Mutating a minibinder against a HepT-like protein

The target was a HepT-like domain-containing protein from Chloroflexota: MDEKVLLLESSIRRDMEVIAGIYEEIARRPGIAQADEDTLIVIAYHLHNLYNAFENIFLNIAALFENTAEEVARWHSQLLERMRLDLMPLRPAVIDDVAYDALDELRRFRHLFRHAYGIRLDRARLRLVLDKALVLQKVYPALLERFIAFLRTLVG

The starting design was a 79-residue minibinder: MKNLTESERKAILKKLKKKADELYDKYKDEDYGADKFAEEFLNYVEQFDLDDKTIFLVYKLLKDYVEKLEKVMEERKKQ

Predicted complex (target, then binder):
Amino acid sequence: MDEKVLLLESSIRRDMEVIAGIYEEIARRPGIAQADEDTLIVIAYHLHNLYNAFENIFLNIAALFENTAEEVARWHSQLLERMRLDLMPLRPAVIDDVAYDALDELRRFRHLFRHAYGIRLDRARLRLVLDKALVLQKVYPALLERFIAFLRTLVG
Amino acid sequence: MKNLTESERKAILKKLKKKADELYDKYKDEDYGADKFAEEFLNYVEQFDLDDKTIFLVYKLLKDYVEKLEKVMEERKKQ
Repeated sequence: MDEKVLLLESSIRRDMEVIAGIYEEIARRPGIAQADEDTLIVIAYHLHNLYNAFENIFLNIAALFENTAEEVARWHSQLLERMRLDLMPLRPAVIDDVAYDALDELRRFRHLFRHAYGIRLDRARLRLVLDKALVLQKVYPALLERFIAFLRTLVG
Repeated sequence: MKNLTESERKAILKKLKKKADELYDKYKDEDYGADKFAEEFLNYVEQFDLDDKTIFLVYKLLKDYVEKLEKVMEERKKQ
């Protein structure tokens, strides 16, 4: 248990560094209204990767606390929803409603991006997704540090 | 910000095209093949530190392969 918990904390901190790097890449670009089409594609790419980085954190948490391998595979589409649930004494909620709303928008955008042969990069849609990503940027560090603090209570 | 030379960009794109060809062959006969392709290809792409121009070219490559996979899937449904 202690070794698995320490490995989970380490993986979360690594993924937080990845997330911070993605936000730095997004911040180096002009706003959606001023960006040319090539820049919009770059922003969209980073927004897609942003959700992937958060999803990796959530998969690793689920693997430690909620796994049976068969159940995880079956309900994987509900992974984000489960991270909002307080499951004490097993684990607290990982995210709150504000983070969930932003992550759900990013998840929907990742789906659209992956089916991209029909996507035109609508500035209005990208503006919405980016705004949600920026809200998430403000709240996710405290949420994940709170969860890491919980993890540290499990190490004896 | 990373700025790739043209030689570095060409080397990366060659690797990415080879991977895209491999994944195309892997998923061309599968249900939801385009979705599986996009997920695995973009996961592979994340290993590389890309500049903006290369990201744009990767997006174009992704679109081309996804469109090919969707056409193959549609032709199978007609049979």

The binder's second and third helices lay across a largely helical site. On the target, Ile41, Val42, Tyr45 and Phe113 offered hydrophobic surface, accompanied by the charged Arg28, Arg29 and Asp38 and the polar His48, Asn49 and Asn52. Target Arg114 led into a loop containing His115, Ala116 and Tyr117.

All structures and effects on binding described here were computed, and none was tested by experiment. Each design was made from, and compared with, the best one so far, called the parent.

The first design carried I55W and was far inferior to the starting parent by the score. In the binder's third helix, Ile55 had rested against target Val42 and Tyr45. With tryptophan there, the binder could not be placed reliably, which suggested too little room for a bulky double ring.

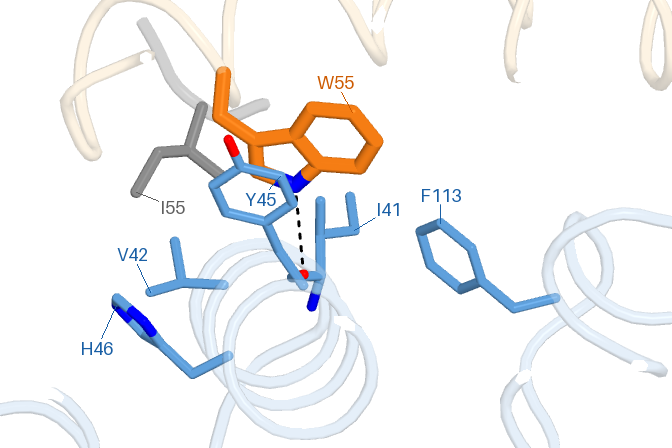
I55W is shown with the old side chain gray, the new one orange, and target Ile41, Val42, Tyr45, His46 and Phe113 blue. Here and below, any dashes link polar atoms that lie close in one sampled model; the discussion ignores those that don't recur across predictions.

A38W, in the second helix, gave a design inferior by the score. The methyl group of binder Ala38 had sat against target Arg114, and the mutant yielded no trustworthy arrangement of the complex. Tryptophan may have kept the helix from approaching closely.

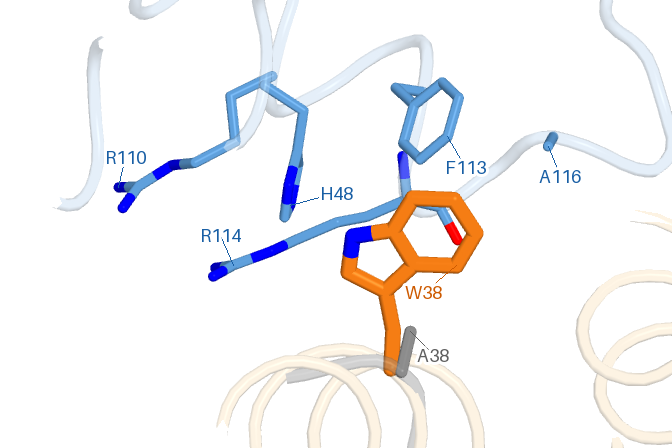
A38W is laid onto the parent's pose beside target His48, Arg110, Phe113 and Arg114.

With F56V, the design was far superior by the score and became the parent. Valine in the third helix met the same target residues as phenylalanine had, Asp38 and Ile41, while farther along, binder Glu70 gained a hydrogen bond to target Tyr117. The smaller hydrophobic side chain plausibly let the whole helix settle more comfortably.

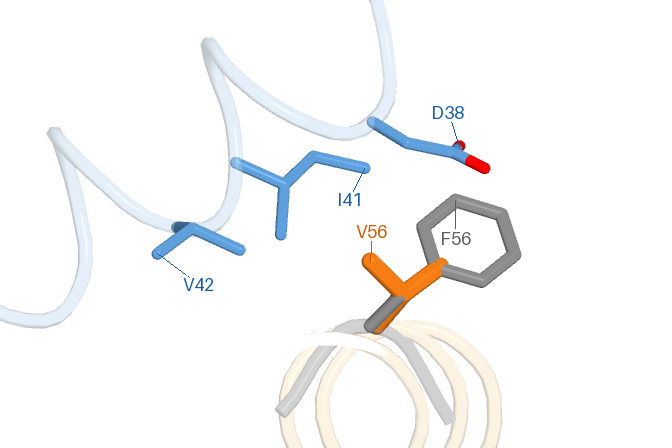
F56V is shown with target Asp38, Ile41 and Val42.

K63D proved inferior to this new parent. Binder Lys63, in the third helix, had lain against target Tyr117, whereas aspartate formed a hydrogen bond to the backbone of target Gly118. That bond apparently did not make up for losing lysine's long reach or positive charge.

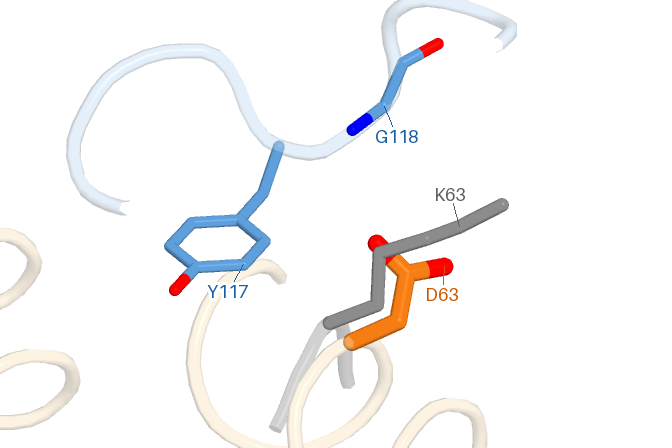
K63D appears beside target Tyr117 and Gly118.

E46R and E67Y together were superior by the score, and both joined V56 in the parent. In the second helix, binder Glu46 had contacted target Asn49 and hydrogen-bonded to Asn52, but arginine only grazed them. In the third, position 67 went from brushing target Tyr117 and Gly118 to brushing Ala116. Binder Val66 and Glu70 also lost their hold on target Tyr117. These contacts did not explain the gain. Removing negative charge may have helped, but neither mutation could be credited alone.

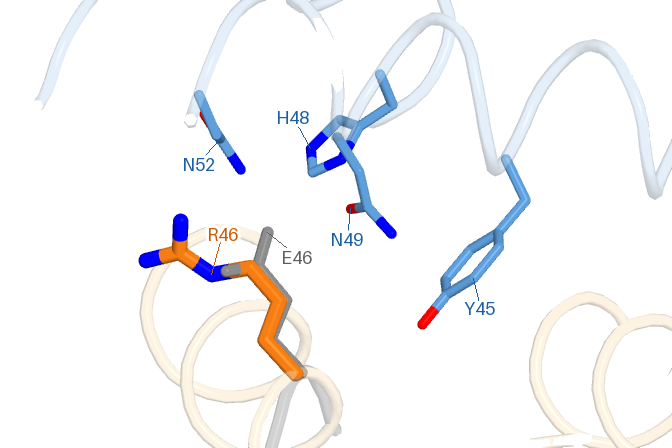
E46R is shown with target Tyr45, His48, Asn49 and Asn52.

Combining R46L with V56K made the design far inferior by the score. Binder Leu46 settled against target Asn49, which arginine had hardly reached, while Lys56 kept valine's contact with target Asp38 but lost Ile41. Putting a charge where valine had covered hydrophobic surface was a plausible cost, although the two mutations were not separated.

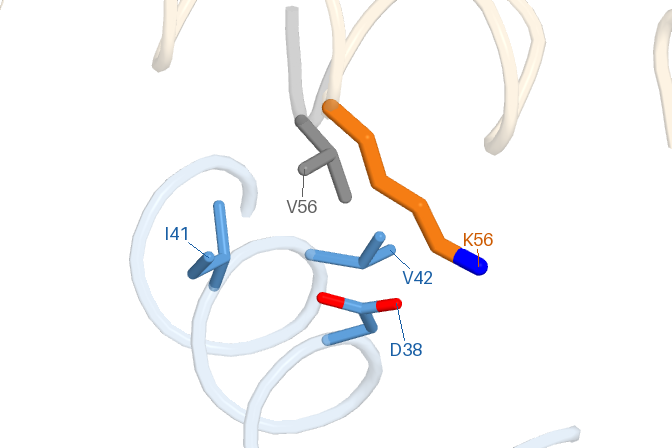
V56K appears with target Asp38, Ile41 and Val42.

L62K left the score essentially unchanged, so the parent stayed. Binder Leu62, in the third helix, had only skimmed target Phe113, while lysine hydrogen-bonded to the target backbone at Phe113, Arg114 and Ala116. Binder Lys63 and Val66 picked up target Tyr117, and binder Leu42 exchanged target His48 for Arg114. A charged group must shed water to make such bonds, a cost that may have cancelled their benefit.

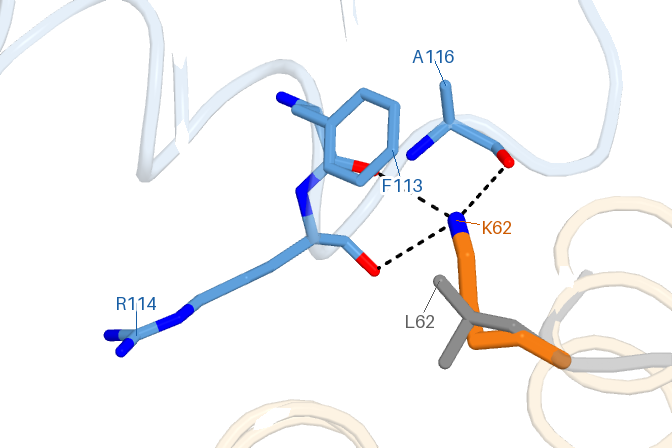
L62K is shown beside target Phe113, Arg114 and Ala116.

The R46D design was far inferior by the score. Aspartate made a hydrogen bond to target Asn49, where arginine had made only glancing contact. Taken with the earlier gain when binder Glu46 was replaced, this suggested that negative charge was unwelcome here, though the contacts themselves revealed no reason.

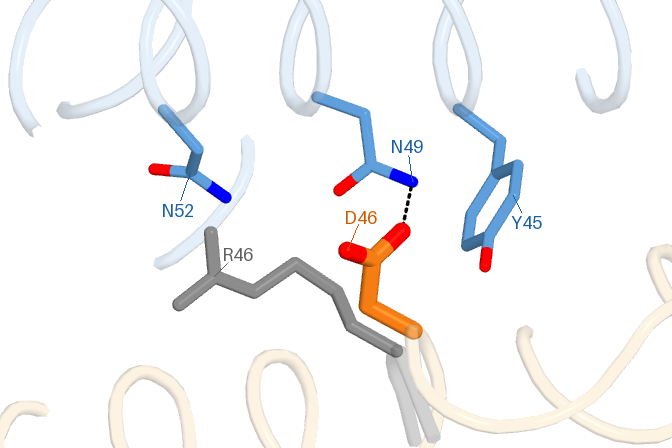
R46D appears with target Tyr45, Asn49 and Asn52.

M1D scored about level with the parent and was not kept. Binder Met1, in the N-terminal loop, had leaned on target Arg28. Aspartate found no lasting partner despite its complementary charge, and binder Asp35 lost its packing against target His115. The terminal contact seemed to contribute little.

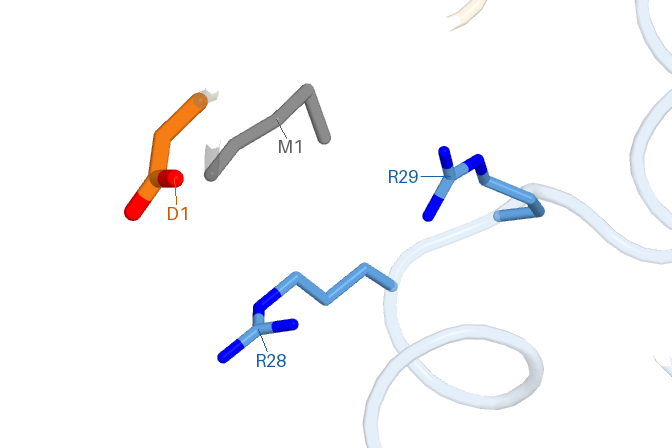
M1D is shown near target Arg28 and Arg29.

I55V made no appreciable difference to the score, and isoleucine was retained. Valine, one carbon smaller, still nestled against target Val42 and Tyr45. Set beside the tryptophan result, this implied a position that tolerated slight trimming but not a large increase in bulk.

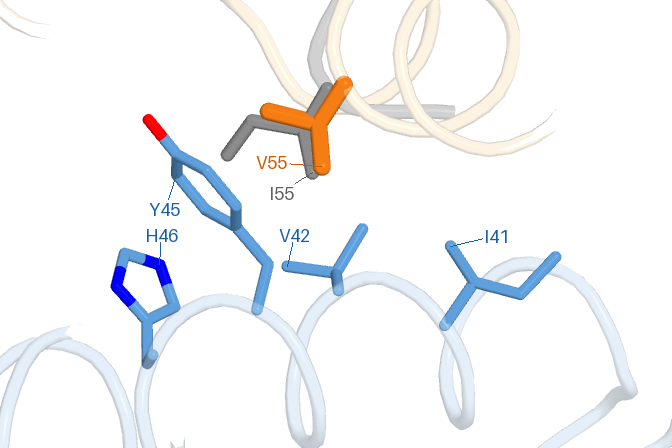
I55V appears among target Ile41, Val42, Tyr45 and His46.

A design with M1S and L62K was comparable to the parent by the score, and neither mutation was carried forward. Binder Ser1 only brushed target Glu25 and Arg28 in place of methionine's firmer contact, and Lys62 bonded to the target backbone at Phe113 and Ala116. Binder Lys63, Val66 and Glu70 gained contact with target Tyr117, while binder Leu42 lost target His48. Once again, added contacts along this loop brought no predicted advantage.

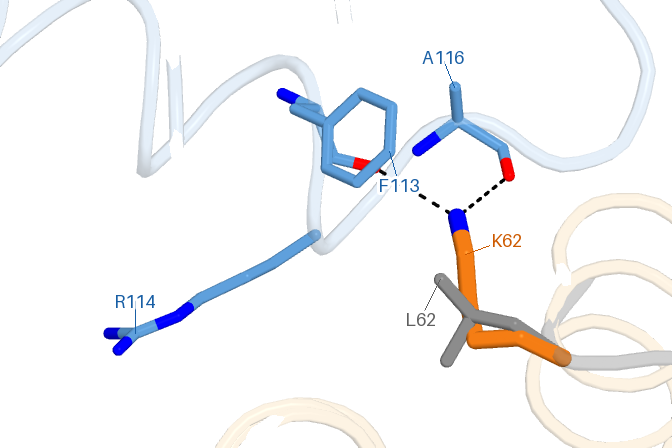
L62K is drawn with target Phe113, Arg114 and Ala116.

D35E, in the second helix, was on a par with the parent and did not replace it. Glutamate preserved both the hydrogen bond and the packing that aspartate had made with target His115. Either length of acidic side chain appeared to serve.

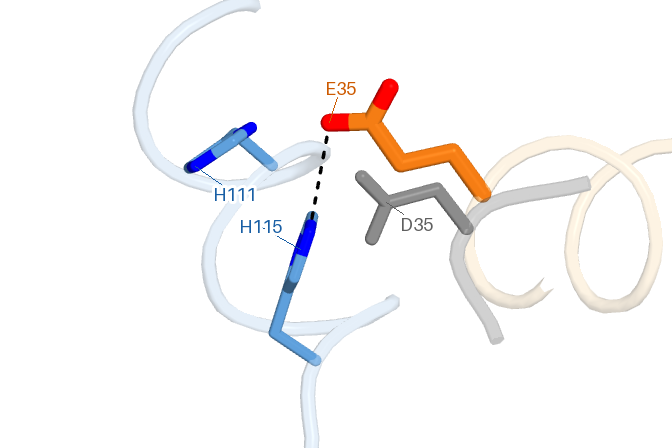
D35E is shown beside target His111 and His115.

By the score, E39L was inferior. Binder Glu39, in the second helix, had lain along target Arg114, which leucine scarcely reached. A longer, flexible side chain with a negative tip probably suited that arginine better than a branched hydrocarbon did.

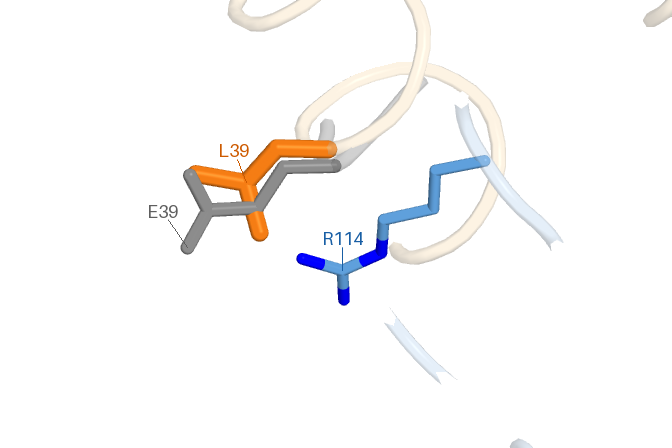
E39L appears next to target Arg114.

Pairing E39M with Y59K also produced an inferior design. Methionine maintained the contact with target Arg114, though without glutamate's charge. In the third helix, binder Tyr59 had covered target Ile41 and Phe113 and hydrogen-bonded to the backbone of Ile119. Lysine touched the same hydrophobic pair but bonded to the backbone of Phe113 instead. The lost acid, the lost aromatic ring or both could have been responsible.

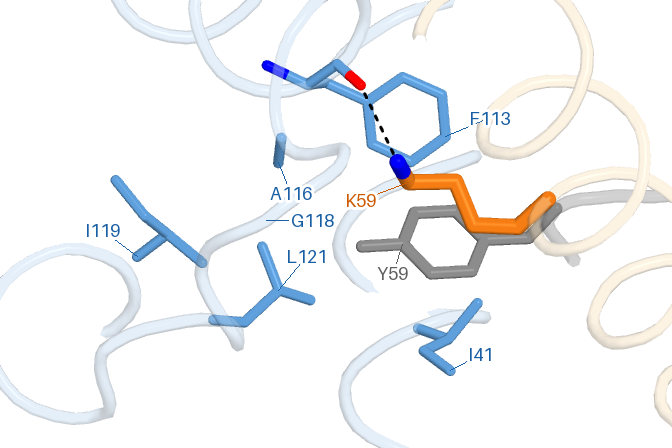
Y59K is shown with target residues including Ile41, Phe113 and Ile119.

D52W with K63F was far inferior by the score. Both mutations removed polar links from the third helix. Binder Asp52 had formed a salt bridge with target Arg29 and touched Val42, and in this parent binder Lys63 hydrogen-bonded to the target backbone at Phe113 and His115. The aromatic replacements could not supply the same chemistry, and no dependable model of the complex emerged to show which mattered more.

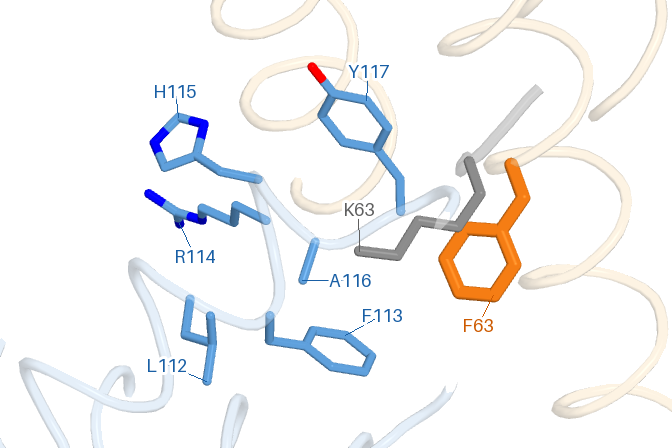
K63F appears beside the target stretch from Leu112 to Tyr117.

A38N came out inferior to the parent. Alanine's close contact with target Arg114 gave way to faint contacts with His48, Arg110, His111 and Phe113, and binder Glu39 also lost touch with that arginine. Since both asparagine and tryptophan had fared worse, small size seemed to be what position 38 needed.

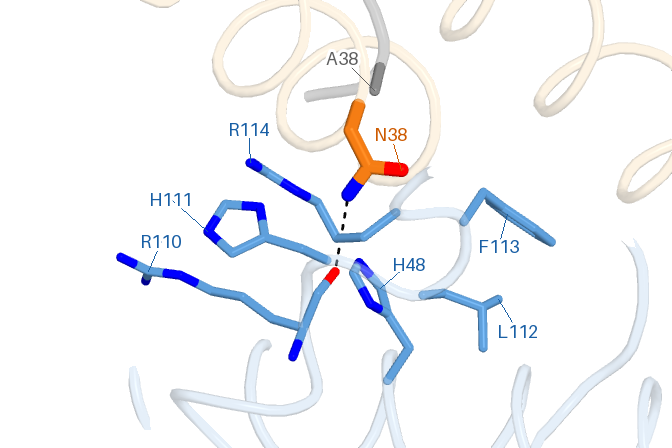
A38N is shown with target His48 and Arg110 through Arg114.

The design combining L42R and K63Y was far inferior by the score. Binder Leu42, in the second helix, had fitted against target His48 and Phe113, and arginine retained only Phe113. Binder Tyr63 lost lysine's backbone bonds and made no persistent contact with the target. A charge beside a hydrophobic ring and a weaker link to the loop were both plausible costs.

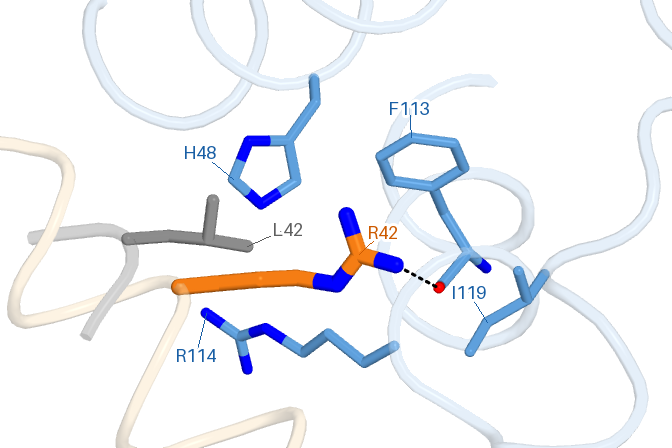
L42R appears with target His48, Phe113, Arg114 and Ile119.

V45M, in the second helix, proved far inferior to the parent. Methionine lay against target Tyr45 as valine had, and binder Glu39 even gained a salt bridge with target Arg114, so the contacts did not account for the drop. Compact valine may simply have fitted the ring better than a long, flexible chain.

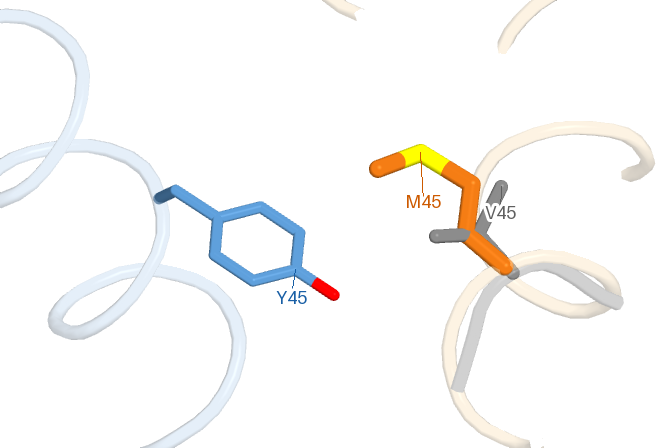
V45M is shown against target Tyr45.

L42R together with D52V gave a design far inferior by the score. The mutations replaced the leucine that had met target His48 and Phe113 and the aspartate that had paired with target Arg29, and the binder's placement became uncertain. Every design altering binder Leu42 or Asp52 had suffered heavily, but neither residue was ever mutated alone.

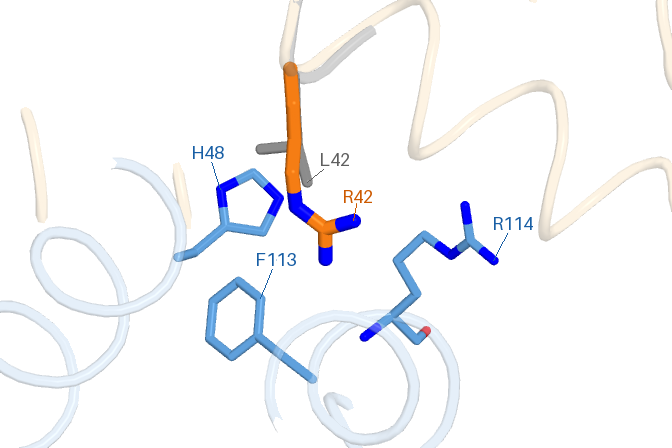
L42R is drawn beside target His48, Phe113 and Arg114.

The best design overall carried F56V, E46R and E67Y. It was far superior to the start by the score, and its interface was predicted with confidence.

Its sequence was: MKNLTESERKAILKKLKKKADELYDKYKDEDYGADKFAEEFLNYVRQFDLDDKTIVLVYKLLKDYVYKLEKVMEERKKQ

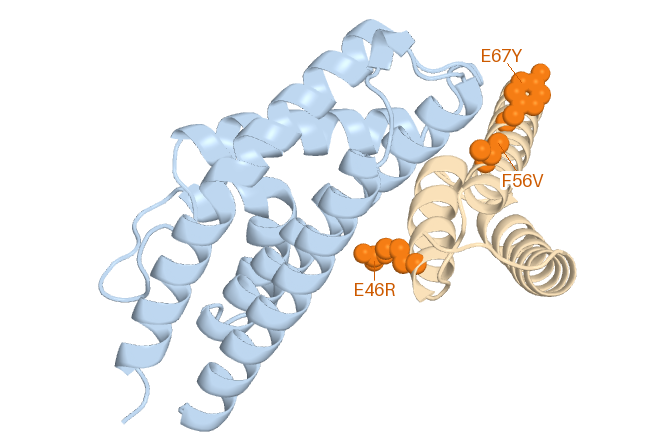
The whole final complex shows the target in pale blue and the binder in pale orange, with the side chains changed by E46R, F56V and E67Y as orange spheres.

The predictions favored compact hydrophobic side chains on the binder: Val45 against target Tyr45, isoleucine or valine at 55 against target Val42 and Tyr45, and Val56 against target Asp38 and Ile41, the one gain traced to a single mutation. They also favored a small Ala38 beside target Arg114. Binder Leu42 and Tyr59 covered target Phe113, although support for keeping them came only from paired mutations.

Around this core, the predictions favored an acid at binder position 35 for target His115, glutamate at 39 for target Arg114, and lysine at 63 for the target backbone at Phe113 and His115. Aspartate at 52, facing target Arg29, probably belonged with these. Arginine was the residue in the best design at 46, while the separate value of Tyr67 remained unknown, and changes at binder positions 1 and 62 mattered little. The changes to avoid were added bulk at 38, 45, 55 or 56, aspartate at 46 or 63, leucine at 39 and, less certainly, positive charge at 42, 56 or 59. An extra hydrogen bond or salt bridge was not in itself a sign of stronger predicted binding.